Engineer: The target is a thioredoxin domain-containing protein from Enterococcaceae.

Target sequence: MRGNVMFEKVYDINQLNEKVSQEGLTMVYFGQPNCSVCHGLKPQVEKKLAEFSEDVTFLEVNTFDIPEVSGEYQVMTVPVILLFLDGREYLRKARFVPIEELYKDVKKIVDGVNSMS

Starting minibinder sequence: PSPVFRRLARIVRRINRQLARGNYDRARELLEEAVLIILGEGTREEFDYFFDISDLIDAYIEANQ

Folding the sequences together gives this model.
Amino acid sequence: MRGNVMFEKVYDINQLNEKVSQEGLTMVYFGQPNCSVCHGLKPQVEKKLAEFSEDVTFLEVNTFDIPEVSGEYQVMTVPVILLFLDGREYLRKARFVPIEELYKDVKKIVDGVNSMS
Amino acid sequence: PSPVFRRLARIVRRINRQLARGNYDRARELLEEAVLIILGEGTREEFDYFFDISDLIDAYIEANQ
Repeated sequence: MRGNVMFEKVYDINQLNEKVSQEGLTMVYFGQPNCSVCHGLKPQVEKKLAEFSEDVTFLEVNTFDIPEVSGEYQVMTVPVILLFLDGREYLRKARFVPIEELYKDVKKIVDGVNSMS
Repeated sequence: PSPVFRRLARIVRRINRQLARGNYDRARELLEEAVLIILGEGTREEFDYFFDISDLIDAYIEANQ
């Protein structure tokens, strides 16, 4: 139970925009049901980033549910991982997401945020 | 070819056999196995090539099931 991130599913563009704009760190995982790379990647993200579950809000979007993300978030393919701080995009990984590189980038941002408090 | 490329080539051949038989669930399982290998051990160039293949396979399965 501990050791995996639980992604909150978001089905509506207005809800997504509101959650992304909240104070703090928010990660959004964009995928699709018919995307084998998304299915292979997501469990690795859940496991590797579990130590940040108290630092980052994790959201998941099926882009079929919110097709507006292509225009609103520039999500043209899947998978895409975005990380926001206070509504501003700080990290974008698309298609090729090496898990160790993702971890290092997220850790740097989380450590930076935590050092300011 | 690299050891990773040889492993992936064998899996892709197995995928193609399953696709030819109409065994789409099995083909997708094998594709997901290949994804784990390439994400863990592959280069960016190998991944970009594999990603294009995986997109074609996903689209083929979607169109035929």

Analyst: All structures and binding outcomes discussed here are computed predictions, not experimental measurements.

Engineer: How does Glu32Asp+Val35Glu, in the binder's second helix, compare with the start?

Analyst: It ranks lower, so the start remains the incumbent. Binder Val35 rests against target Val37 and Gly40, while binder Glu32 only grazes target Ser36 and His39. The mutant cannot be placed reliably. Putting a charge against a nonpolar patch is a likely cost, though the two changes are not separated.

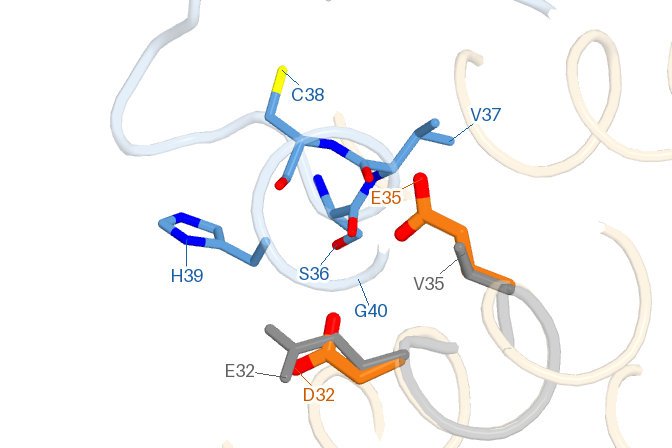
Glu32Asp+Val35Glu is laid onto the earlier pose, with old side chains in gray, new ones in orange and target Ser36 through Gly40 in blue. Here and below, any dashes link polar atoms that lie close in one sampled model; only those that persist from model to model count as bonds in the text.

Engineer: What about Leu39Tyr+Phe51Leu, in the second and third helices?

Analyst: Predicted binding is weaker. In the incumbent, binder Leu39 meets target Leu41, and binder Phe51 lies against target Val37 and Arg95. With both reshaped, no dependable pose emerges. Tyrosine may be too bulky, or leucine a poor substitute for the flat ring.

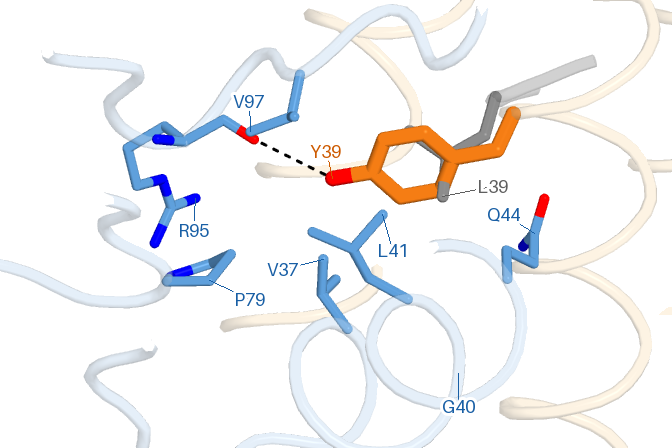
Leu39Tyr is shown near target Gly40, Leu41 and Gln44.

Engineer: And Leu36Val+Leu39Asn, both in the second helix?

Analyst: This mutant ranks higher and becomes the incumbent. Where binder Leu36 leans on target Gln44, valine touches both Gly40 and Gln44 and hydrogen-bonds to the latter through its backbone. Binder Asn39 trades the contact with target Leu41 for a hydrogen bond to Gln44 and a backbone-to-backbone bond with target Ile99. Binder Ile38 also reaches target Phe96. Smaller side chains may let the helix settle closer, but neither change can take sole credit.

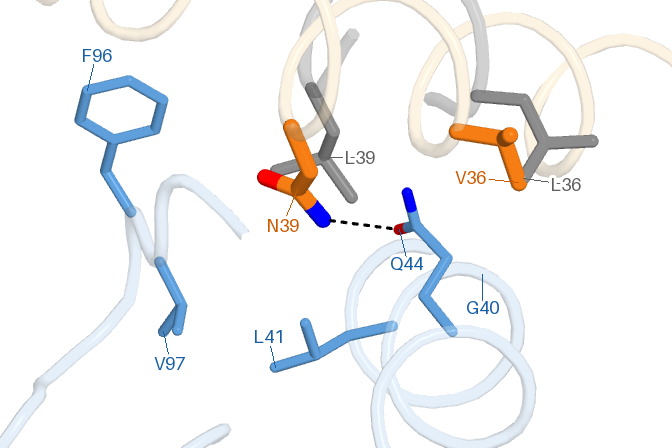
Leu36Val+Leu39Asn appears with target Gly40, Leu41, Gln44 and Phe96.

Engineer: What does Glu32Asn do on that background?

Analyst: It ranks lower. Binder Glu32 sits against target His39, whereas asparagine contacts target Gly40 instead. Glutamate's reach or charge may suit the histidine better than a short, neutral amide does.

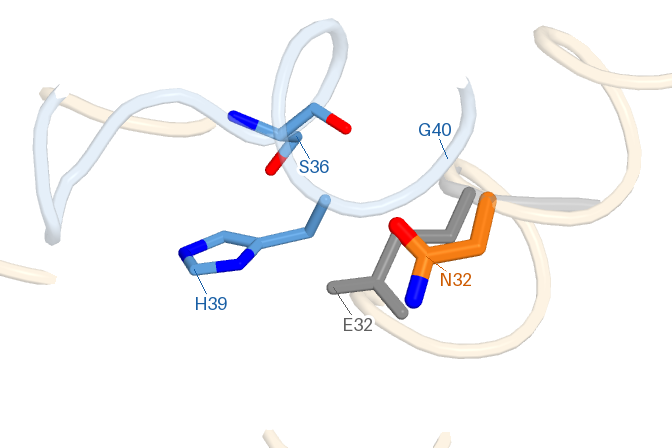
Glu32Asn is drawn beside target Ser36, His39 and Gly40.

Engineer: How does Asp58Glu fare, in the third helix?

Analyst: Its predicted binding is weaker. Binder Asp58 nestles against target Ser36 and hydrogen-bonds to both its side chain and its backbone. Glutamate keeps only the side-chain bond. Since the charge is unchanged, the extra methylene probably spoils the geometry.

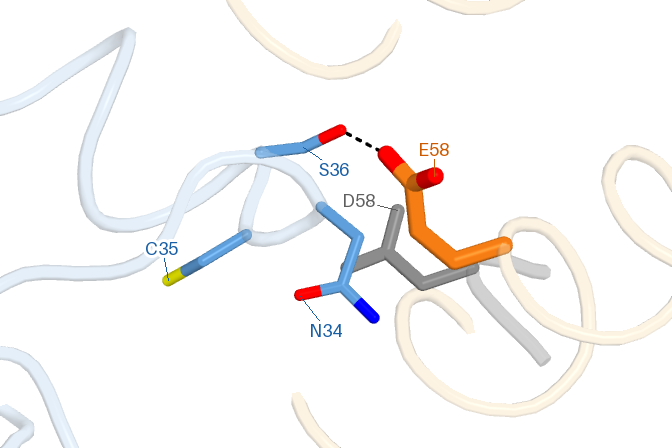
Asp58Glu is shown with target Asn34, Cys35 and Ser36.

Engineer: What happens with Val36Asn?

Analyst: The mutant ranks far lower. Binder Val36 fits against target Gly40 and Gln44, and with asparagine there the binder has no convincing placement. The two side chains are similar in size, which suggests that this spot prefers valine's nonpolar surface to an amide that needs hydrogen-bond partners.

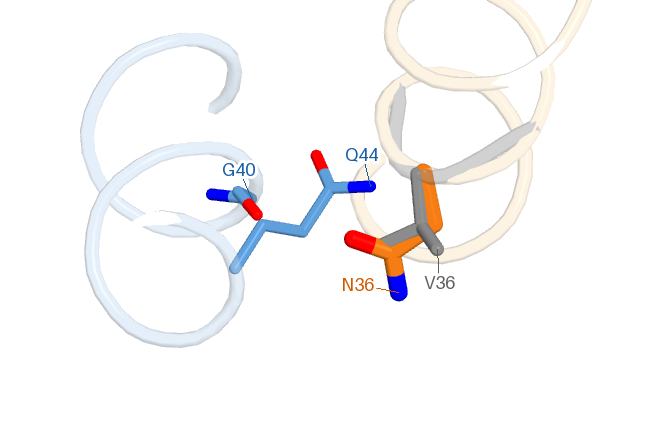
Val36Asn appears next to target Gly40 and Gln44.

Engineer: And Arg13Ala+Glu32Lys, across the first and second helices?

Analyst: Predicted binding is much weaker, and the pose is uncertain. Binder Arg13 has no steady contact with the target, while binder Glu32 touches target His39. Charge reversal at the interface is the more obvious suspect, although losing the arginine could affect the binder's own fold.

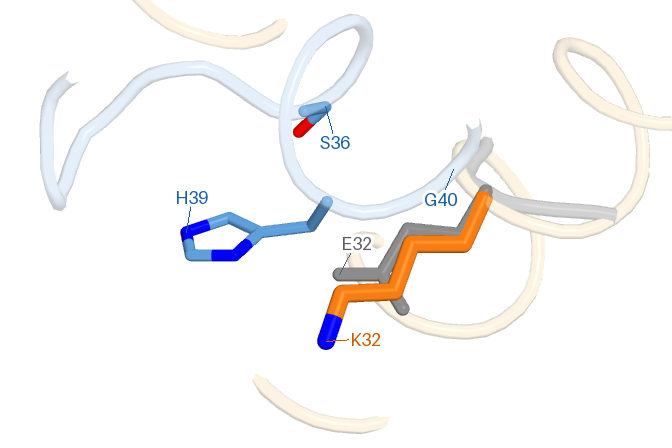
Glu32Lys is overlaid on the earlier pose beside target Ser36, His39 and Gly40.

Engineer: Where does Val35Tyr+Glu62Ser land?

Analyst: Far lower than the incumbent, without a trustworthy pose. Binder Glu62, in the third helix, only brushes target Asn34, but binder Val35 sits directly on target Val37 and Gly40. A glycine lets a helix approach closely, so there may be no room for tyrosine's ring. The pairing leaves that unproven.

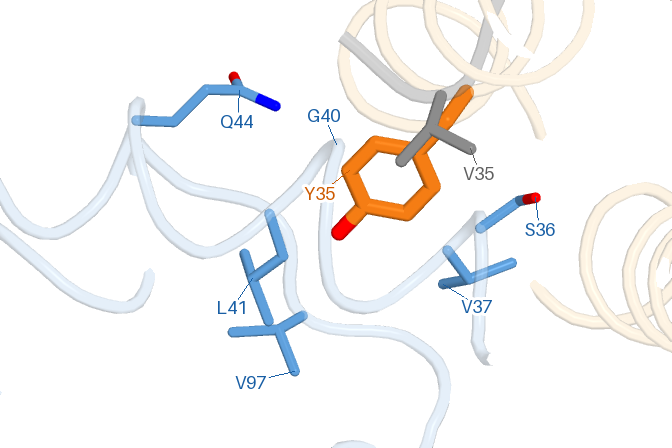
Val35Tyr is drawn among target Val37, Gly40 and Leu41.

Engineer: What about Glu62Ala alone?

Analyst: Predicted binding is stronger, and this is the new incumbent. Alanine gives up the faint contact with target Asn34 and makes no steady one of its own. Elsewhere, binder Ser54 gains a hydrogen bond and binder Asp55 a salt bridge to target Arg95, and binder Asp58 meets target Cys35. Binder Phe51 loses target Val37 and Arg95. The benefit looks indirect, perhaps because alanine favors a helix and alters how this one sits.

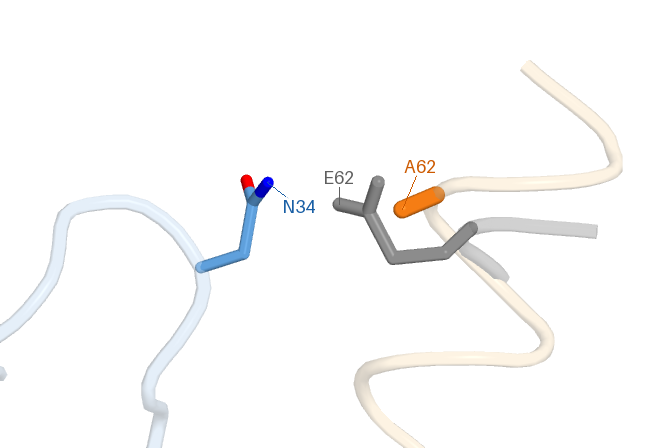
Glu62Ala is shown near target Asn34.

Engineer: How does Leu31Val+Asn39Glu do, in the second helix?

Analyst: It ranks much lower, with no reliable placement. Binder Leu31 covers target Ser36. Binder Asn39 hydrogen-bonds to target Gln44, touches Val97 and pairs backbones with Ile99. Valine may fall short of the serine, and glutamate may bring an unpaired charge into a close fit; either could be responsible.

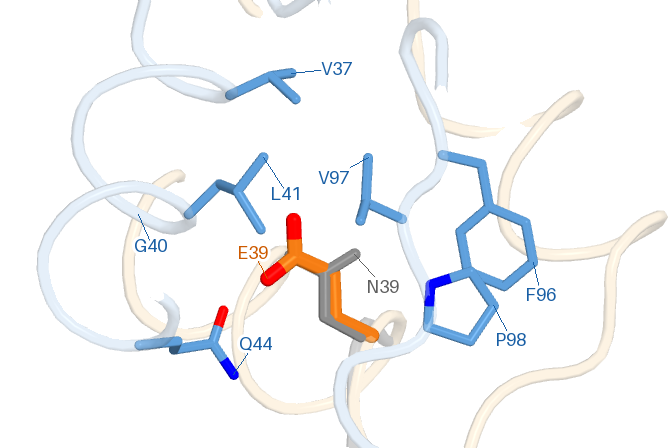
Asn39Glu is superimposed on the earlier pose near target Leu41, Gln44 and Val97.

Engineer: And Arg28Asn+Phe47Met, in the second and third helices?

Analyst: Predicted binding is far weaker. Binder Arg28 hardly reaches target Ser36, whereas binder Phe47 lies against target Val37, Arg95 and Phe96. Flexible methionine may fit that surface poorly, but with two changes and no settled pose, the cause stays open.

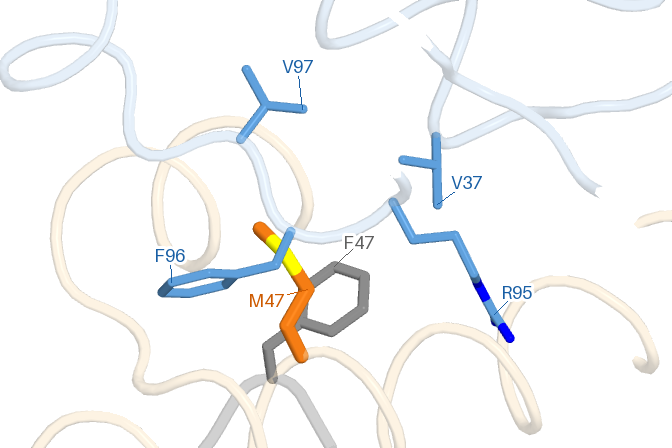
Phe47Met appears with target Val37, Arg95, Phe96 and Val97.

Engineer: What does Phe47Ile do by itself?

Analyst: It ranks far lower too, and the binder's position is again unclear. Being hydrophobic is evidently not enough beside target Val37, Arg95 and Phe96. Isoleucine branches close to the backbone, which may crowd its neighbors or suit the helix poorly.

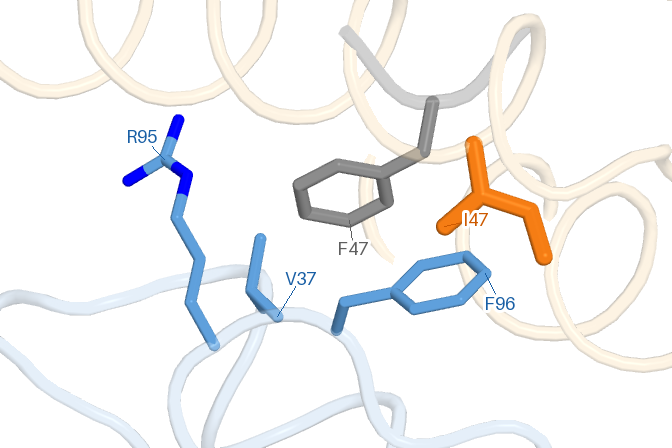
Phe47Ile is drawn against target Val37, Arg95 and Phe96.

Engineer: How about Asp58Gln?

Analyst: The prediction is much weaker binding. Binder Asp58 tucks against target Asn34, Cys35 and Ser36, hydrogen-bonding to the serine's backbone and side chain. Glutamine yields no credible pose. It has glutamate's extra length and also lacks the charge, so the site appears to want a short carboxylate, a common partner for exposed backbone amides where a helix begins.

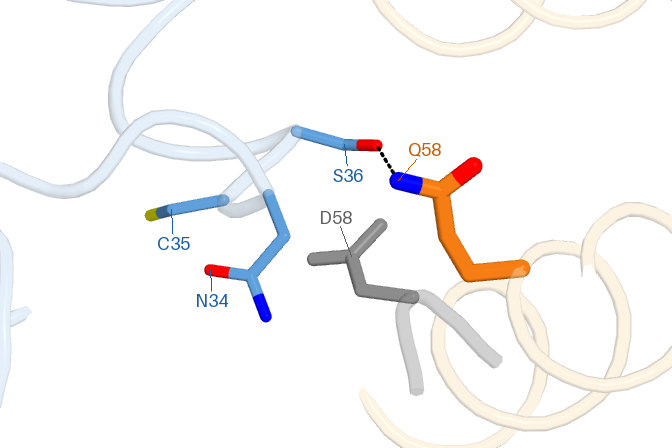
Asp58Gln is shown beside target Asn34, Cys35 and Ser36.

Engineer: What comes of Val35Gly+Val36Ser?

Analyst: That mutant ranks far lower. Binder Gly35 loses target Val37 and Gly40 and merely skims Gln44. Binder Ser36 keeps the backbone bond to target Gln44 and adds a hydrogen bond to the Gly40 backbone, but valine's packing is gone. Binder Phe51 regains target Val37 and Arg95, while binder Phe47 leaves that valine and binder Ser54 and Asp55 release the arginine. The new contacts apparently cannot repay the losses, and glycine may also loosen the helix.

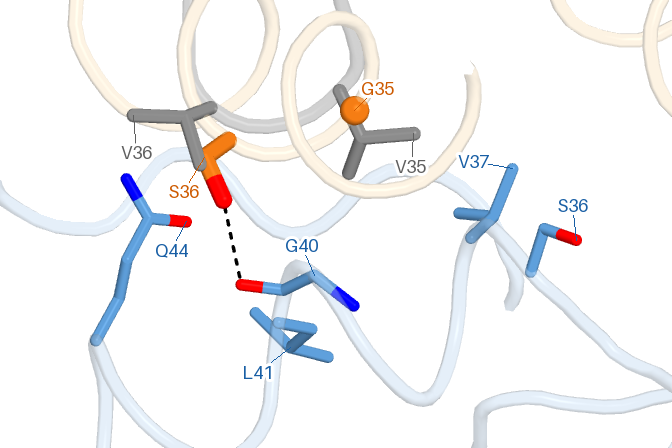
Val35Gly+Val36Ser appears with target Val37, Gly40 and Gln44.

Engineer: And Arg28Thr+Phe47Ala?

Analyst: It ranks higher and takes over as the incumbent. Binder Thr28, like the arginine, scarcely meets target Ser36. Binder Ala47 retains only target Phe96, but binder Phe51, a turn along the helix, now covers target Val37, Arg95 and Phe96. Binder Glu32 loses a contact with target Ser36, and binder Ser54 its bond to target Arg95. Alanine plausibly leaves room for the neighboring ring in a way methionine and isoleucine do not, although a contribution from threonine cannot be excluded.

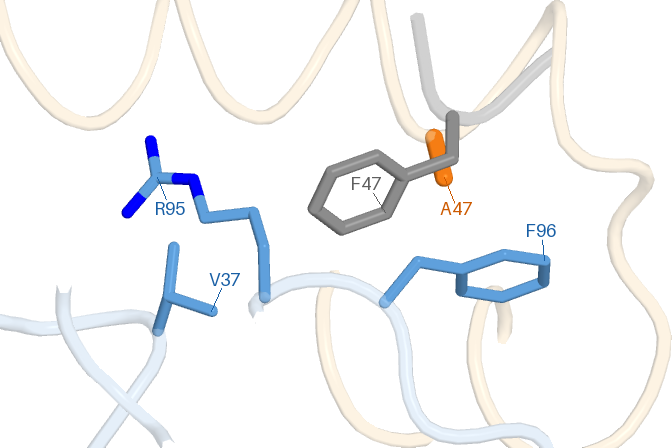
Phe47Ala is drawn with target Val37, Arg95 and Phe96.

Engineer: What happens with Ala62Glu, restoring the starting residue?

Analyst: It ranks about the same, so the incumbent keeps alanine. Binder Ala62 has no steady target contact, and glutamate adds a hydrogen bond to target Asn34 without any clear benefit. Alanine's earlier advantage may depend on the surrounding sequence; the contacts do not explain the difference.

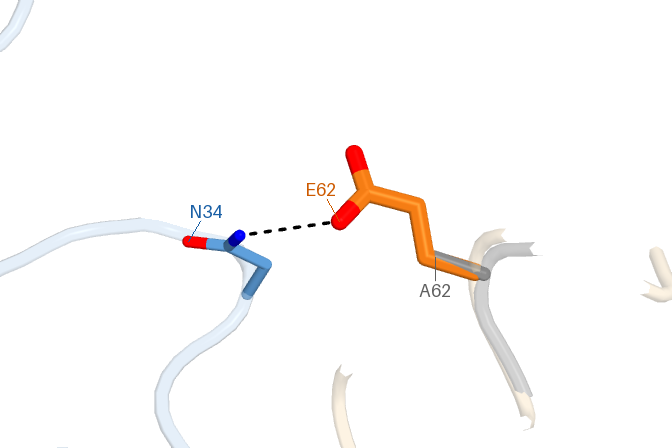
Ala62Glu is shown next to target Asn34.

Engineer: How does Val36Ala+Asn39Phe compare?

Analyst: Predicted binding is far weaker. Binder Ala36 keeps its backbone bond to target Gln44 but loses the packing there and at Gly40. Binder Phe39 spreads over target Val37, Gly40, Leu41, Phe96 and Val97 and retains the backbone bond with Ile99, yet gives up asparagine's bond to Gln44. Broad contact from the ring seems not to compensate for what the pair loses.

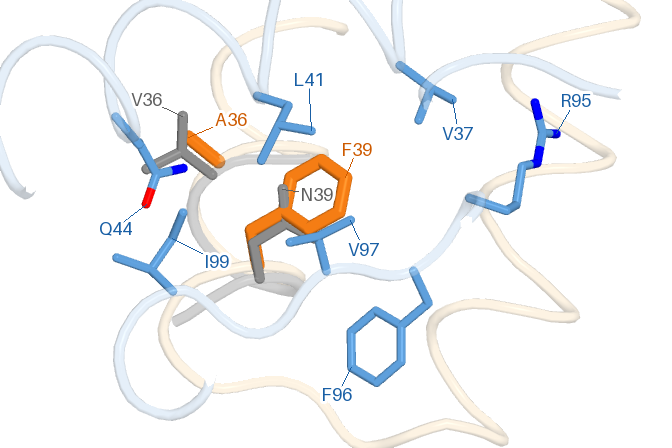
Val36Ala+Asn39Phe appears among target Leu41, Gln44, Phe96, Val97 and Ile99.

Engineer: Which design ranks highest overall?

Analyst: The one carrying Arg28Thr+Leu36Val+Leu39Asn+Phe47Ala+Glu62Ala. Its predicted binding is far stronger than the start's, and its interface is modelled with confidence.

Final sequence: PSPVFRRLARIVRRINRQLARGNYDRATELLEEAVVIINGEGTREEADYFFDISDLIDAYIAANQ

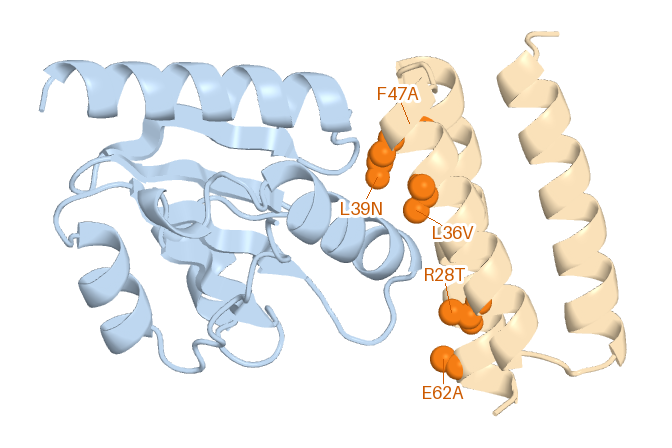
The whole final complex shows the target in pale blue and the binder in pale orange, with side chains that differ from the start as orange spheres.

Engineer: So what does this target want from a binder?

Analyst: Along the binder's second helix, the predictions favor compact nonpolar side chains, with valines at 35 and 36 against target Val37, Gly40 and Gln44. At binder position 39 they favor asparagine, which hydrogen-bonds to target Gln44 while its backbone pairs with target Ile99. Around these, binder Glu32 meets target His39, binder Leu31 covers target Ser36, and binder Ile38 reaches target Phe96.

On the third helix, they favor an aromatic ring over target Val37, Arg95 and Phe96, supplied by binder Phe51 with a small Ala47 beside it. Binder Arg44 also rests on target Phe96, and binder Asp55 forms a salt bridge with target Arg95, though neither is varied. Binder position 58 calls for aspartate, whose short acidic side chain holds target Ser36. Binder positions 28 and 62 contribute little direct contact.

The clearest things to avoid in the binder are asparagine at 32 or 36, isoleucine at 47, and glutamate or glutamine at 58. With less certainty, because the changes come in pairs, the predictions also disfavor lysine at 32, glycine at 35, anything smaller than valine at 36, and acidic or aromatic side chains at 35 or 39.